# Binding a mixed polar and hydrophobic surface on NadR

How can one small protein satisfy charged groups, exposed backbone and greasy side chains at once? This site on NadR, a transcription repressor from Bacillota, presents all three across helices, strands and loops. A binder must cover the nonpolar patches while replacing the hydrogen bonds that polar groups lose when water leaves.

The target sequence: MEGDSRRDKIIAMLNQAPEPLSGAALAKQLKVSRQVIVQDIALLRAYDKNILSTNKGYILYQPETKAVYKRTVSVMHTDGQMQDELYAIVDCGAHVLDVVVEHEVYGQITVDLFLRSRTDVDEFIEKIAKSKAQPLKTLTNGAHFHTVEADSEDVLARVERQLDARGYLQN

The starting minibinder, with 76 residues and three helices: HFSEEELKRMEKKLEEYMDEISDFFENTEEFDEEAEKELEKIYKEAMEYFKDFPILRKIIKDVVIDELARFFGIYN

This is the structural model for those sequences.
């Protein structure tokens, strides 16, 4: 299957899927390696396709037609505090869309997340606890920031107050 | 601004770097300090090669980040 045709089919599959599709599922159906799927997703993102990687697979994210409020929050905490930080955000009714850290070689590293609940947070924490990766180790401690999404400015203000009250918010 | 021949060369080189990154992760069992330095070297060479092509630099970065997140179980 030609690359352009394969990438069009990826978009069609993601658009029709009722739930996220894993890289393995896409690779199997399209009869290519998982590495080819990773490369295809990068190409699609470069050409304006809003595809999110999640712990459950890829999704084609399209913002709602209704207003959704976003804010970047800058945080600082220790390894053991990450769960509490993320709980504070989702307990306010907000969603965490990413975690962004600065790396001396790769620059700004953005890891797409889609954390909407304590269950999502627990799954994420469990996965990174198994990791000893140097490029990603600052995801669990130090200074980083998140894109936070909510249905109202009031929810975002609560998120900031909760993070500030716990000493996590950076200025 | 760029010839068709130059664009074809860039596309082929992009594919080569994406494949080199994917092969690195396929052949890496432990992400130790030596593996980290090897990946950083590949990344820096690709970024220098594509210094005038921001879209190609973004593609390389996206592949590296996705592979790292997948290697450590964050992504499926």
């Amino acid at each position: 299957m030609e690359g352009d045709s394969r990438r069009d089919k990826i978009i069609a599959m993601l658009n029709q899927a009722p739930e996220p599709l894993s890289g393995a599922a896409l690779a199997k159906q399209l009869k290519v390696s998982r590495q080819v799927i990773v490369q295809d997703i990068a190409l699609l993102r470069a050409y304006d396709k809003n595809i999110l990687s999640t712990n459950k697979g890829y999704i084609l994210y399209q913002p709602e037609t209704k207003a959704v409020y976003k804010r970047t929050v800058s945080v600082m905490h220790t390894d053991g505090q990450m769960q509490d930080e993320l709980y504070a955000i989702v307990d306010c009714g907000a969603h965490v869309l990413d975690v962004v850290v600065e790396h001396e070689v790769y620059g700004q590293i953005t890891v797409d997340l889609f954390l909407r609940s304590r269950t999502d947070v627990d799954e994420f924490i469990e996965k990174i606890a198994k990791s000893k990766a140097q490029p990603l180790k600052t995801l669990t401690n130090g200074a980083h920031f998140h894109t936070v999404e909510a249905d109202s400015e009031d929810v975002l203000a609560r998120v900031e107050r909760q993070l500030d009250a716990r000493g996590y918010l950076q200025n | 601004h760029f010839s068709e021949e130059e664009l074809k060369r860039m596309e082929k080189k992009l594919e080569e770097y994406m494949d080199e990154i994917s092969d690195f992760f396929e052949n890496t069992e432990e992400f130790d300090e030596e593996a980290e330095k090897e990946l950083e070297k590949i990344y820096k060479e690709a970024m220098e090669y594509f210094k005038d092509f921001p879209i190609l630099r973004k593609i390389i970065k996206d592949v590296v980040i996705d592979e790292l997140a997948r290697f450590f179980g964050i992504y499926n």

Every structure and outcome here is a computer prediction, and nothing has been measured in a laboratory. Each mutant carries several swaps and is compared with the baseline, the best design up to that point. Swaps always name binder residues.

## The binder's third helix, its tail and their neighbors

The first mutant combines M18T, K61T and G73D. The binder's M18, in helix 1, lies against target Q39, while K61 in helix 3 hydrogen-bonds to the backbone of target Y106 and Q108. In the tail, G73 grazes target K127.

This mutant ranks worse. Both threonines make only faint contact, although D73 gains a backbone hydrogen bond to target K127. Threonine is probably too short to stand in for methionine or lysine here.

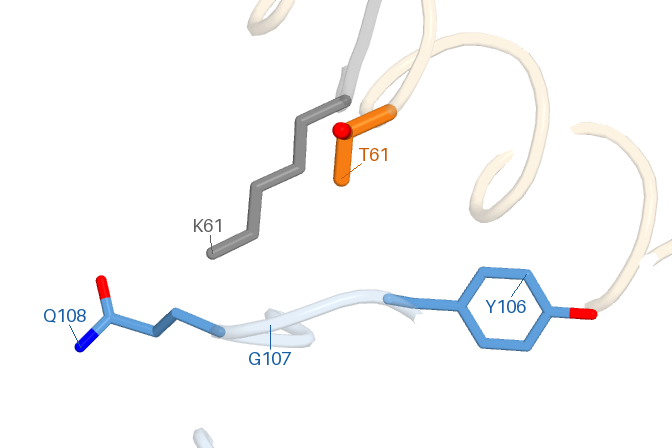
K61T beside target Y106, G107 and Q108, with the old side chain gray, the new one orange and target residues blue. Throughout, dashed lines are the polar contacts of just the one model drawn; a bond that most other predictions lack is treated as absent in the text.

Next come Y43H and Y75G. Binder Y43, in helix 2, covers target V105 and Y106. The tail's Y75 rests on target S53, V111 and D112 and hydrogen-bonds to the D112 backbone.

The pair is expected to reduce affinity. H43 keeps only Y106, G75 is left with a backbone hydrogen bond to target K127, and binder K61 loses its hydrogen bonds. Lost tyrosine packing at either position could explain this.

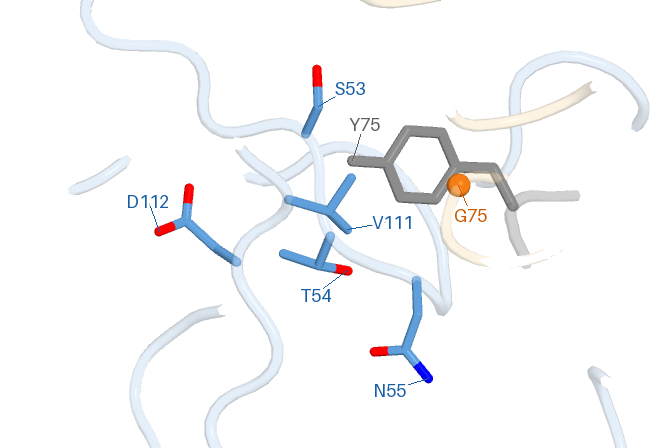
Y75G with target S53, T54, N55, V111 and D112.

I59V, E67D and R70E all alter helix 3. Binder I59 touches target L43 and A46, E67 meets target V38, and R70 sits near the similarly charged target R34.

The result ranks far worse, even though E70 forms a salt bridge with R34. V59 shifts to target A42 and L43, D67 nearly leaves V38, and binder D19 and S22 lose their hydrogen bonds to target Q39. Matching the charges apparently cannot offset these losses.

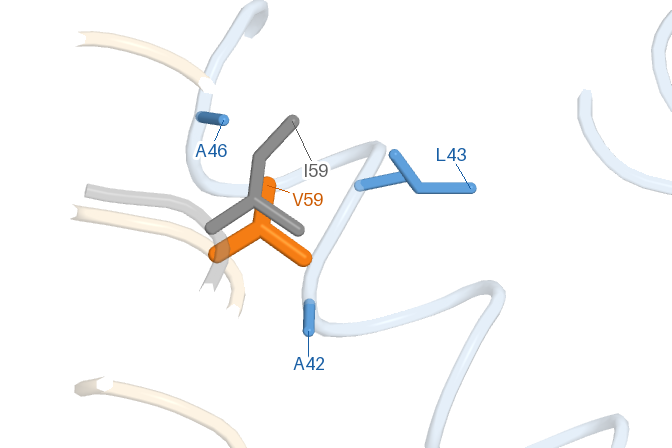
I59V near target A42, L43 and A46.

V64G, I65A and N76L replace residues that contact target Y106, I109 and S22, respectively.

A large reduction in affinity is expected. The binder cannot be placed reliably, so its new contacts are unknown. Trimming adjacent hydrophobic side chains plausibly removes packing, and glycine tends to loosen helices, but N76L may also contribute.

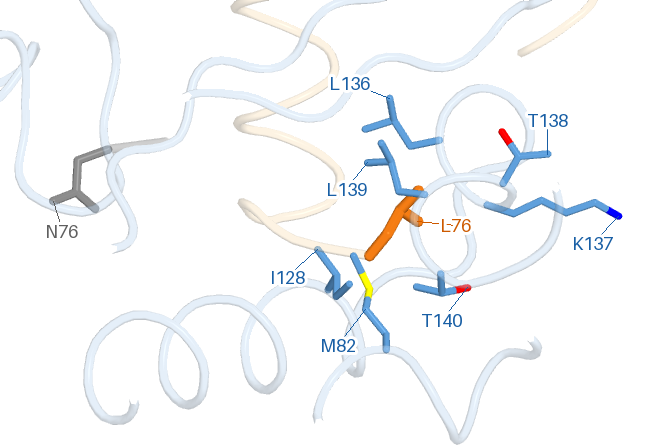
N76L, with the mutant overlaid on the baseline's pose, near target I128, L136, T138 and L139.

Consider D19L, S22H and N76Y. Binder D19 and S22 hydrogen-bond to target Q39, and the serine also touches target Q35. Binder N76 meets the target's own S22.

This combination ranks far worse. L19 only brushes Q35, H22 rests against it, and Y76 moves to target N55. Neither helix 1 replacement bonds to Q39, which may leave that amide short of partners.

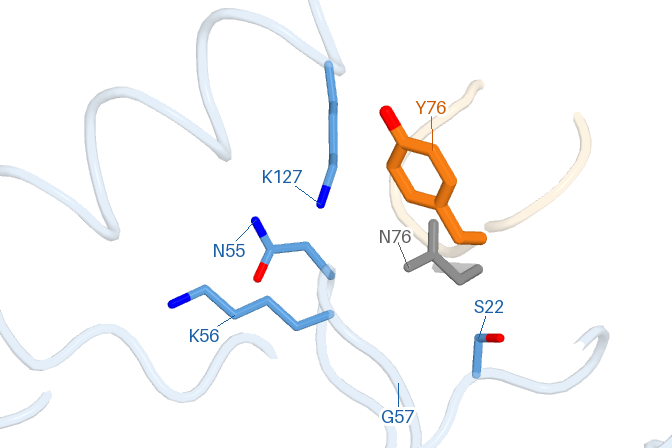
N76Y among target S22, N55, K56, G57 and K127.

Another mutant carries D52E, E67G and L68K. The binder's loop residue D52 has no lasting target contact, E67 leans on target V38, and L68 skims target P135 and L136.

It ranks worse. Neither E52 nor G67 holds a contact, and K68 only grazes target H103 and Y106. Despite new hydrogen bonds elsewhere, a helical glycine and a charge near nonpolar surface are likely costs.

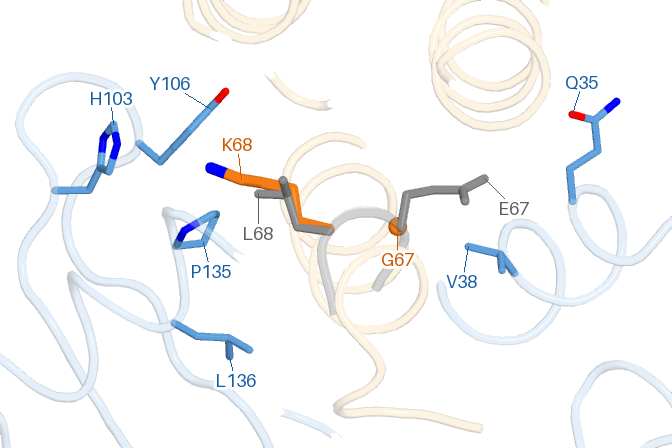
L68K and E67G with target V38, H103, Y106, P135 and L136.

## Around target P135 and the Q35–Q39 helix

E67W and F72M replace the helix 3 residues that touch target V38 and S131, respectively.

Predicted affinity is essentially unchanged. W67 spans target Q35 and V38, and M72 reaches target P135 and L136, while binder S22 loses its hydrogen bond to target Q39. Gains and losses may cancel. The starting design remains the baseline.

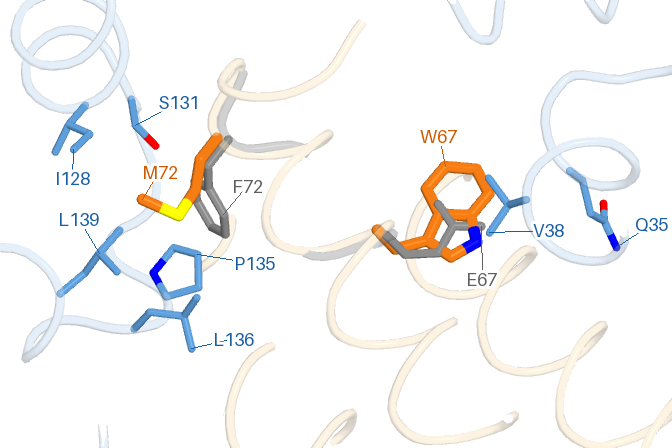
F72M and E67W with target Q35, V38, S131, P135 and L136.

Now take K44L, L68M and F72L. Binder K44 lies on target V105, L68 lightly touches target P135 and L136, and F72 meets target S131.

These swaps are expected to enhance affinity, and all three enter the baseline. L44 keeps V105, M68 bridges target Y106 and L136, and L72 settles against target A133 and L136. Binder E26 also gains a hydrogen bond to target Q35. A closer hydrophobic fit is the likely reason, though no single swap can be credited.

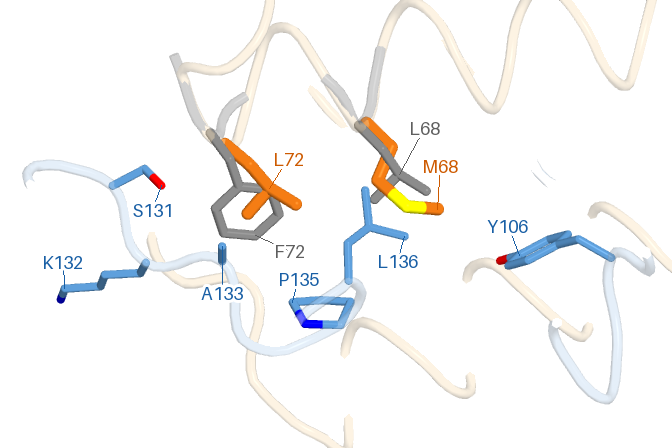
F72L and L68M with target Y106, S131, A133, P135 and L136.

E36Q, A69L and R70V follow. In this baseline, binder E36 touches target P135, A69 has no regular partner, and R70 lies against target R34 while hydrogen-bonding to target Y58.

The mutant ranks about the same and is not kept. Q36 retains P135, L69 reaches target V111, and V70 meets R34 without repulsion. The hydrogen bonds to Y58 disappear, as does binder E67's salt bridge with R34, perhaps offsetting the gains.

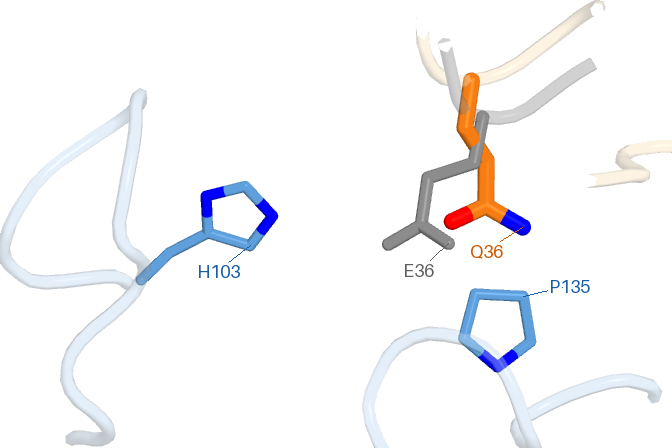
E36Q beside target H103 and P135.

In the mutant with L14Y, F31Q and L39Y, the original L14 grazes target L43, the loop residue F31 covers target P135, and L39 contacts target Y106.

Affinity is expected to fall sharply. Y14 and Q31 make only glancing contacts. Y39 stays on Y106, but binder V64 loses that residue and binder Y43 loses target V105. Uncovering the proline or crowding the Y106 loop could be responsible.

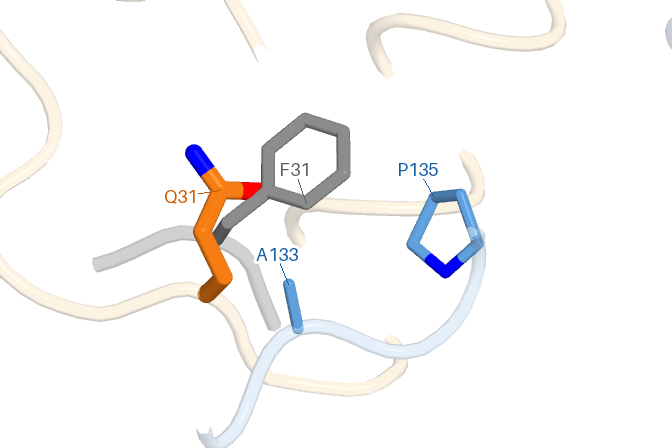
F31Q beside target A133 and P135.

M18F and L72Q change a methionine resting on target Q39 and a leucine resting on target A133 and L136.

The ranking hardly moves, so the baseline stays. F18 keeps Q39. Q72 lies along target Q134, P135 and L136, with hydrogen bonds to target S131 and the L136 backbone. Position 72 seems to tolerate a polar side chain that still packs and finds a bonding partner.

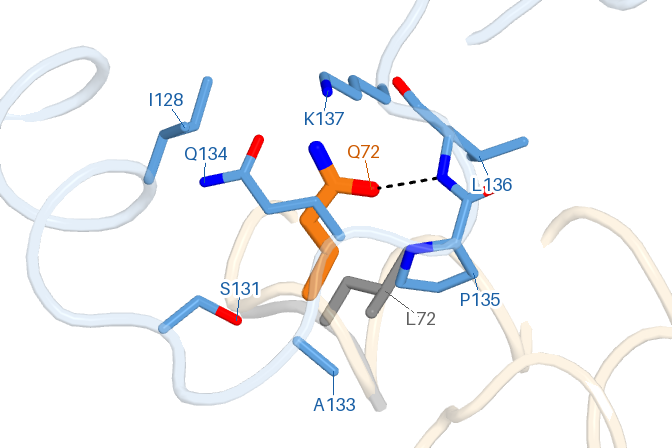
L72Q with target S131, A133, Q134, P135 and L136.

## The target's Y106 loop and the surrounding surface

E26D, Y43H and K61F span all three helices. Binder E26 hydrogen-bonds to target Q35, Y43 covers target V105 and Y106, and K61 bonds to the backbone of target Y106 and Q108.

This set ranks far worse. D26 keeps Q35 and adds a salt bridge with target R34, but H43 again lacks V105. F61 lies against target Y106, Q108 and I109, yet its ring cannot donate lysine's hydrogen bonds. Together with K61T, this suggests that those bonds matter, although neither mutant isolates them.

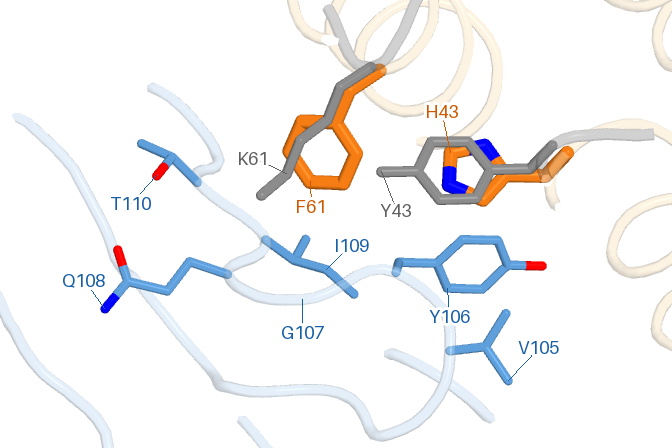
K61F and Y43H along target V105 through T110.

Next are E40K, R70K and I74Q. Binder E40 contacts target V105 and Y106, R70 engages target R34 and Y58, and I74 nestles against target F124 and I128.

The mutant is expected to reduce affinity greatly, and it yields no trustworthy bound structure. Contacts therefore cannot explain the result. The charge reversal at position 40 and the loss of a hydrophobic tail residue are both candidates.

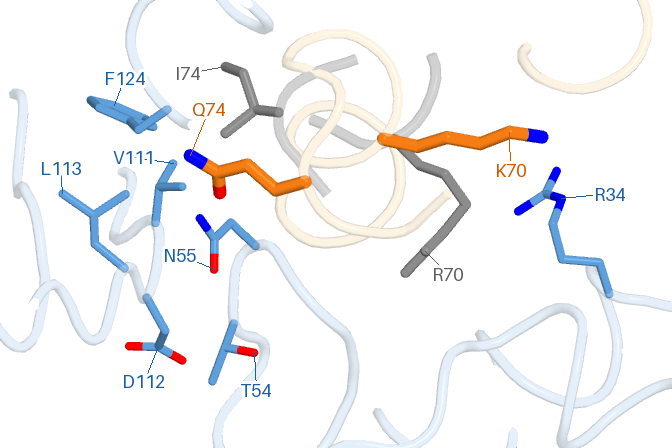
I74Q and R70K with target R34, T54, V111, D112 and F124.

Y43W and Y75L replace the tyrosine on target V105 and Y106 and the tyrosine across target S53, T54, V111 and D112.

The pair ranks far worse. W43 holds only Y106, and L75 keeps only S53 and T54, losing the D112 hydrogen bond. Binder K61 also loses its bond to Y106, and binder V64 its packing there. Both smaller and larger rings at position 43 give up V105, so tyrosine's shape may suit this loop particularly well.

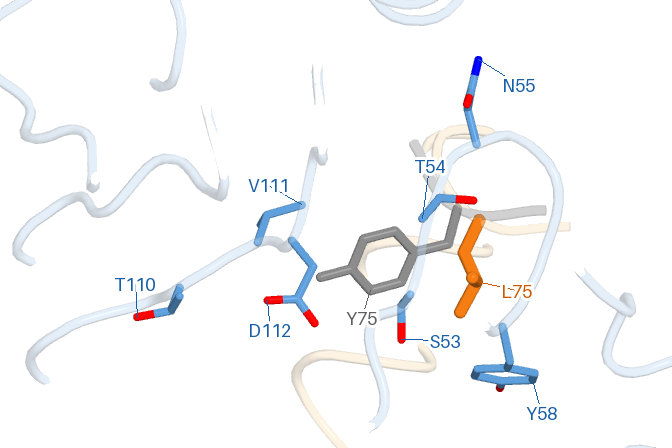
Y75L with target S53, T54, Y58, V111 and D112.

M18Y and L44W put aromatic rings where the binder touches target Q39 and V105, respectively.

This mutant ranks worse. Y18 stays on Q39, but W44 scarcely meets V105, and binder M68 loses target L136. Because lysine and leucine both pack there, tryptophan may be too bulky for position 44, though an effect of Y18 cannot be excluded.

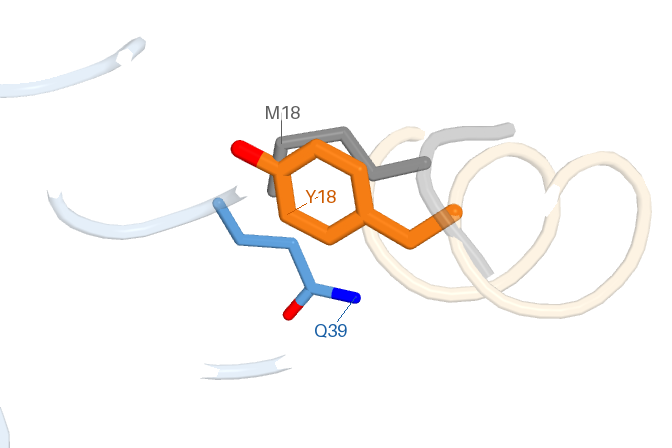
M18Y beside target Q39.

E15I and E36Q each remove a negative charge. Binder E15, in helix 1, has no persistent target contact, while E36, in helix 2, touches target P135.

The pair is expected to enhance affinity and joins the baseline. I15 still has no steady partner, and Q36 only brushes target Y106 and T138. Elsewhere, binder L72 gains target L139 and binder I74 gains P135, which binder F31 leaves. These shifts do not clearly explain the gain. E36Q also appears in an earlier neutral mutant, but with different companions, so neither swap is isolated.

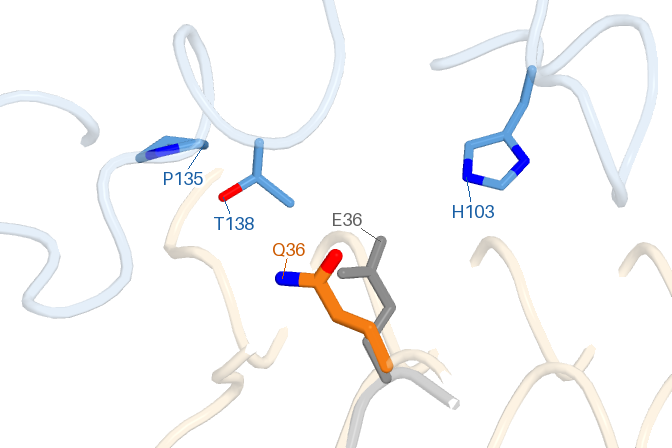
E36Q with target H103, P135 and T138.

## The interface as a whole

The best design carries E15I, E36Q, K44L, L68M and F72L. It ranks far better than the start, and its interface is predicted with confidence.

Its sequence: HFSEEELKRMEKKLIEYMDEISDFFENTEEFDEEAQKELEKIYLEAMEYFKDFPILRKIIKDVVIDEMARFLGIYN

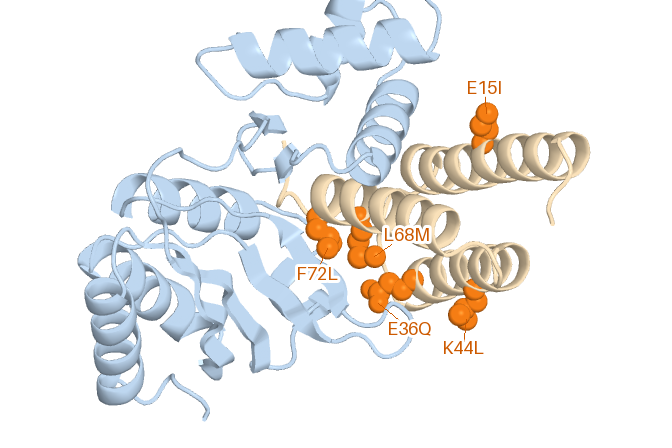
The final complex, with the target pale blue, the binder pale orange and side chains that differ from the start as orange spheres.

Since the swaps come in groups, preferences at single positions remain inferences. The predictions favor a fitted, largely hydrophobic cover for target V105, Y106 and I109, supplied by binder L39, E40, Y43, L44, V64, I65 and M68. Beside it they favor a long hydrogen-bond donor, lysine, at position 61.

Near target P135 and L139, the favored binder has aliphatic side chains at 72 and 74, although glutamine appears tolerable at 72. An aromatic residue at 31 lies nearby on target T138. Tyrosine at 75 spans the target's strands and bonds to the backbone of target D112.

Along the target helix bearing R34, Q35 and Q39, the predictions favor polar partners, chiefly binder D19, D23, E26 and E67, while binder D66 and R70 bond to target Y58. They disfavor glycine or shortened contact residues in helix 3, replacement of Y43, K61 or Y75, and tryptophan against target V105. A new salt bridge or hydrophobic contact is unlikely to improve predicted affinity if it displaces the interactions around it.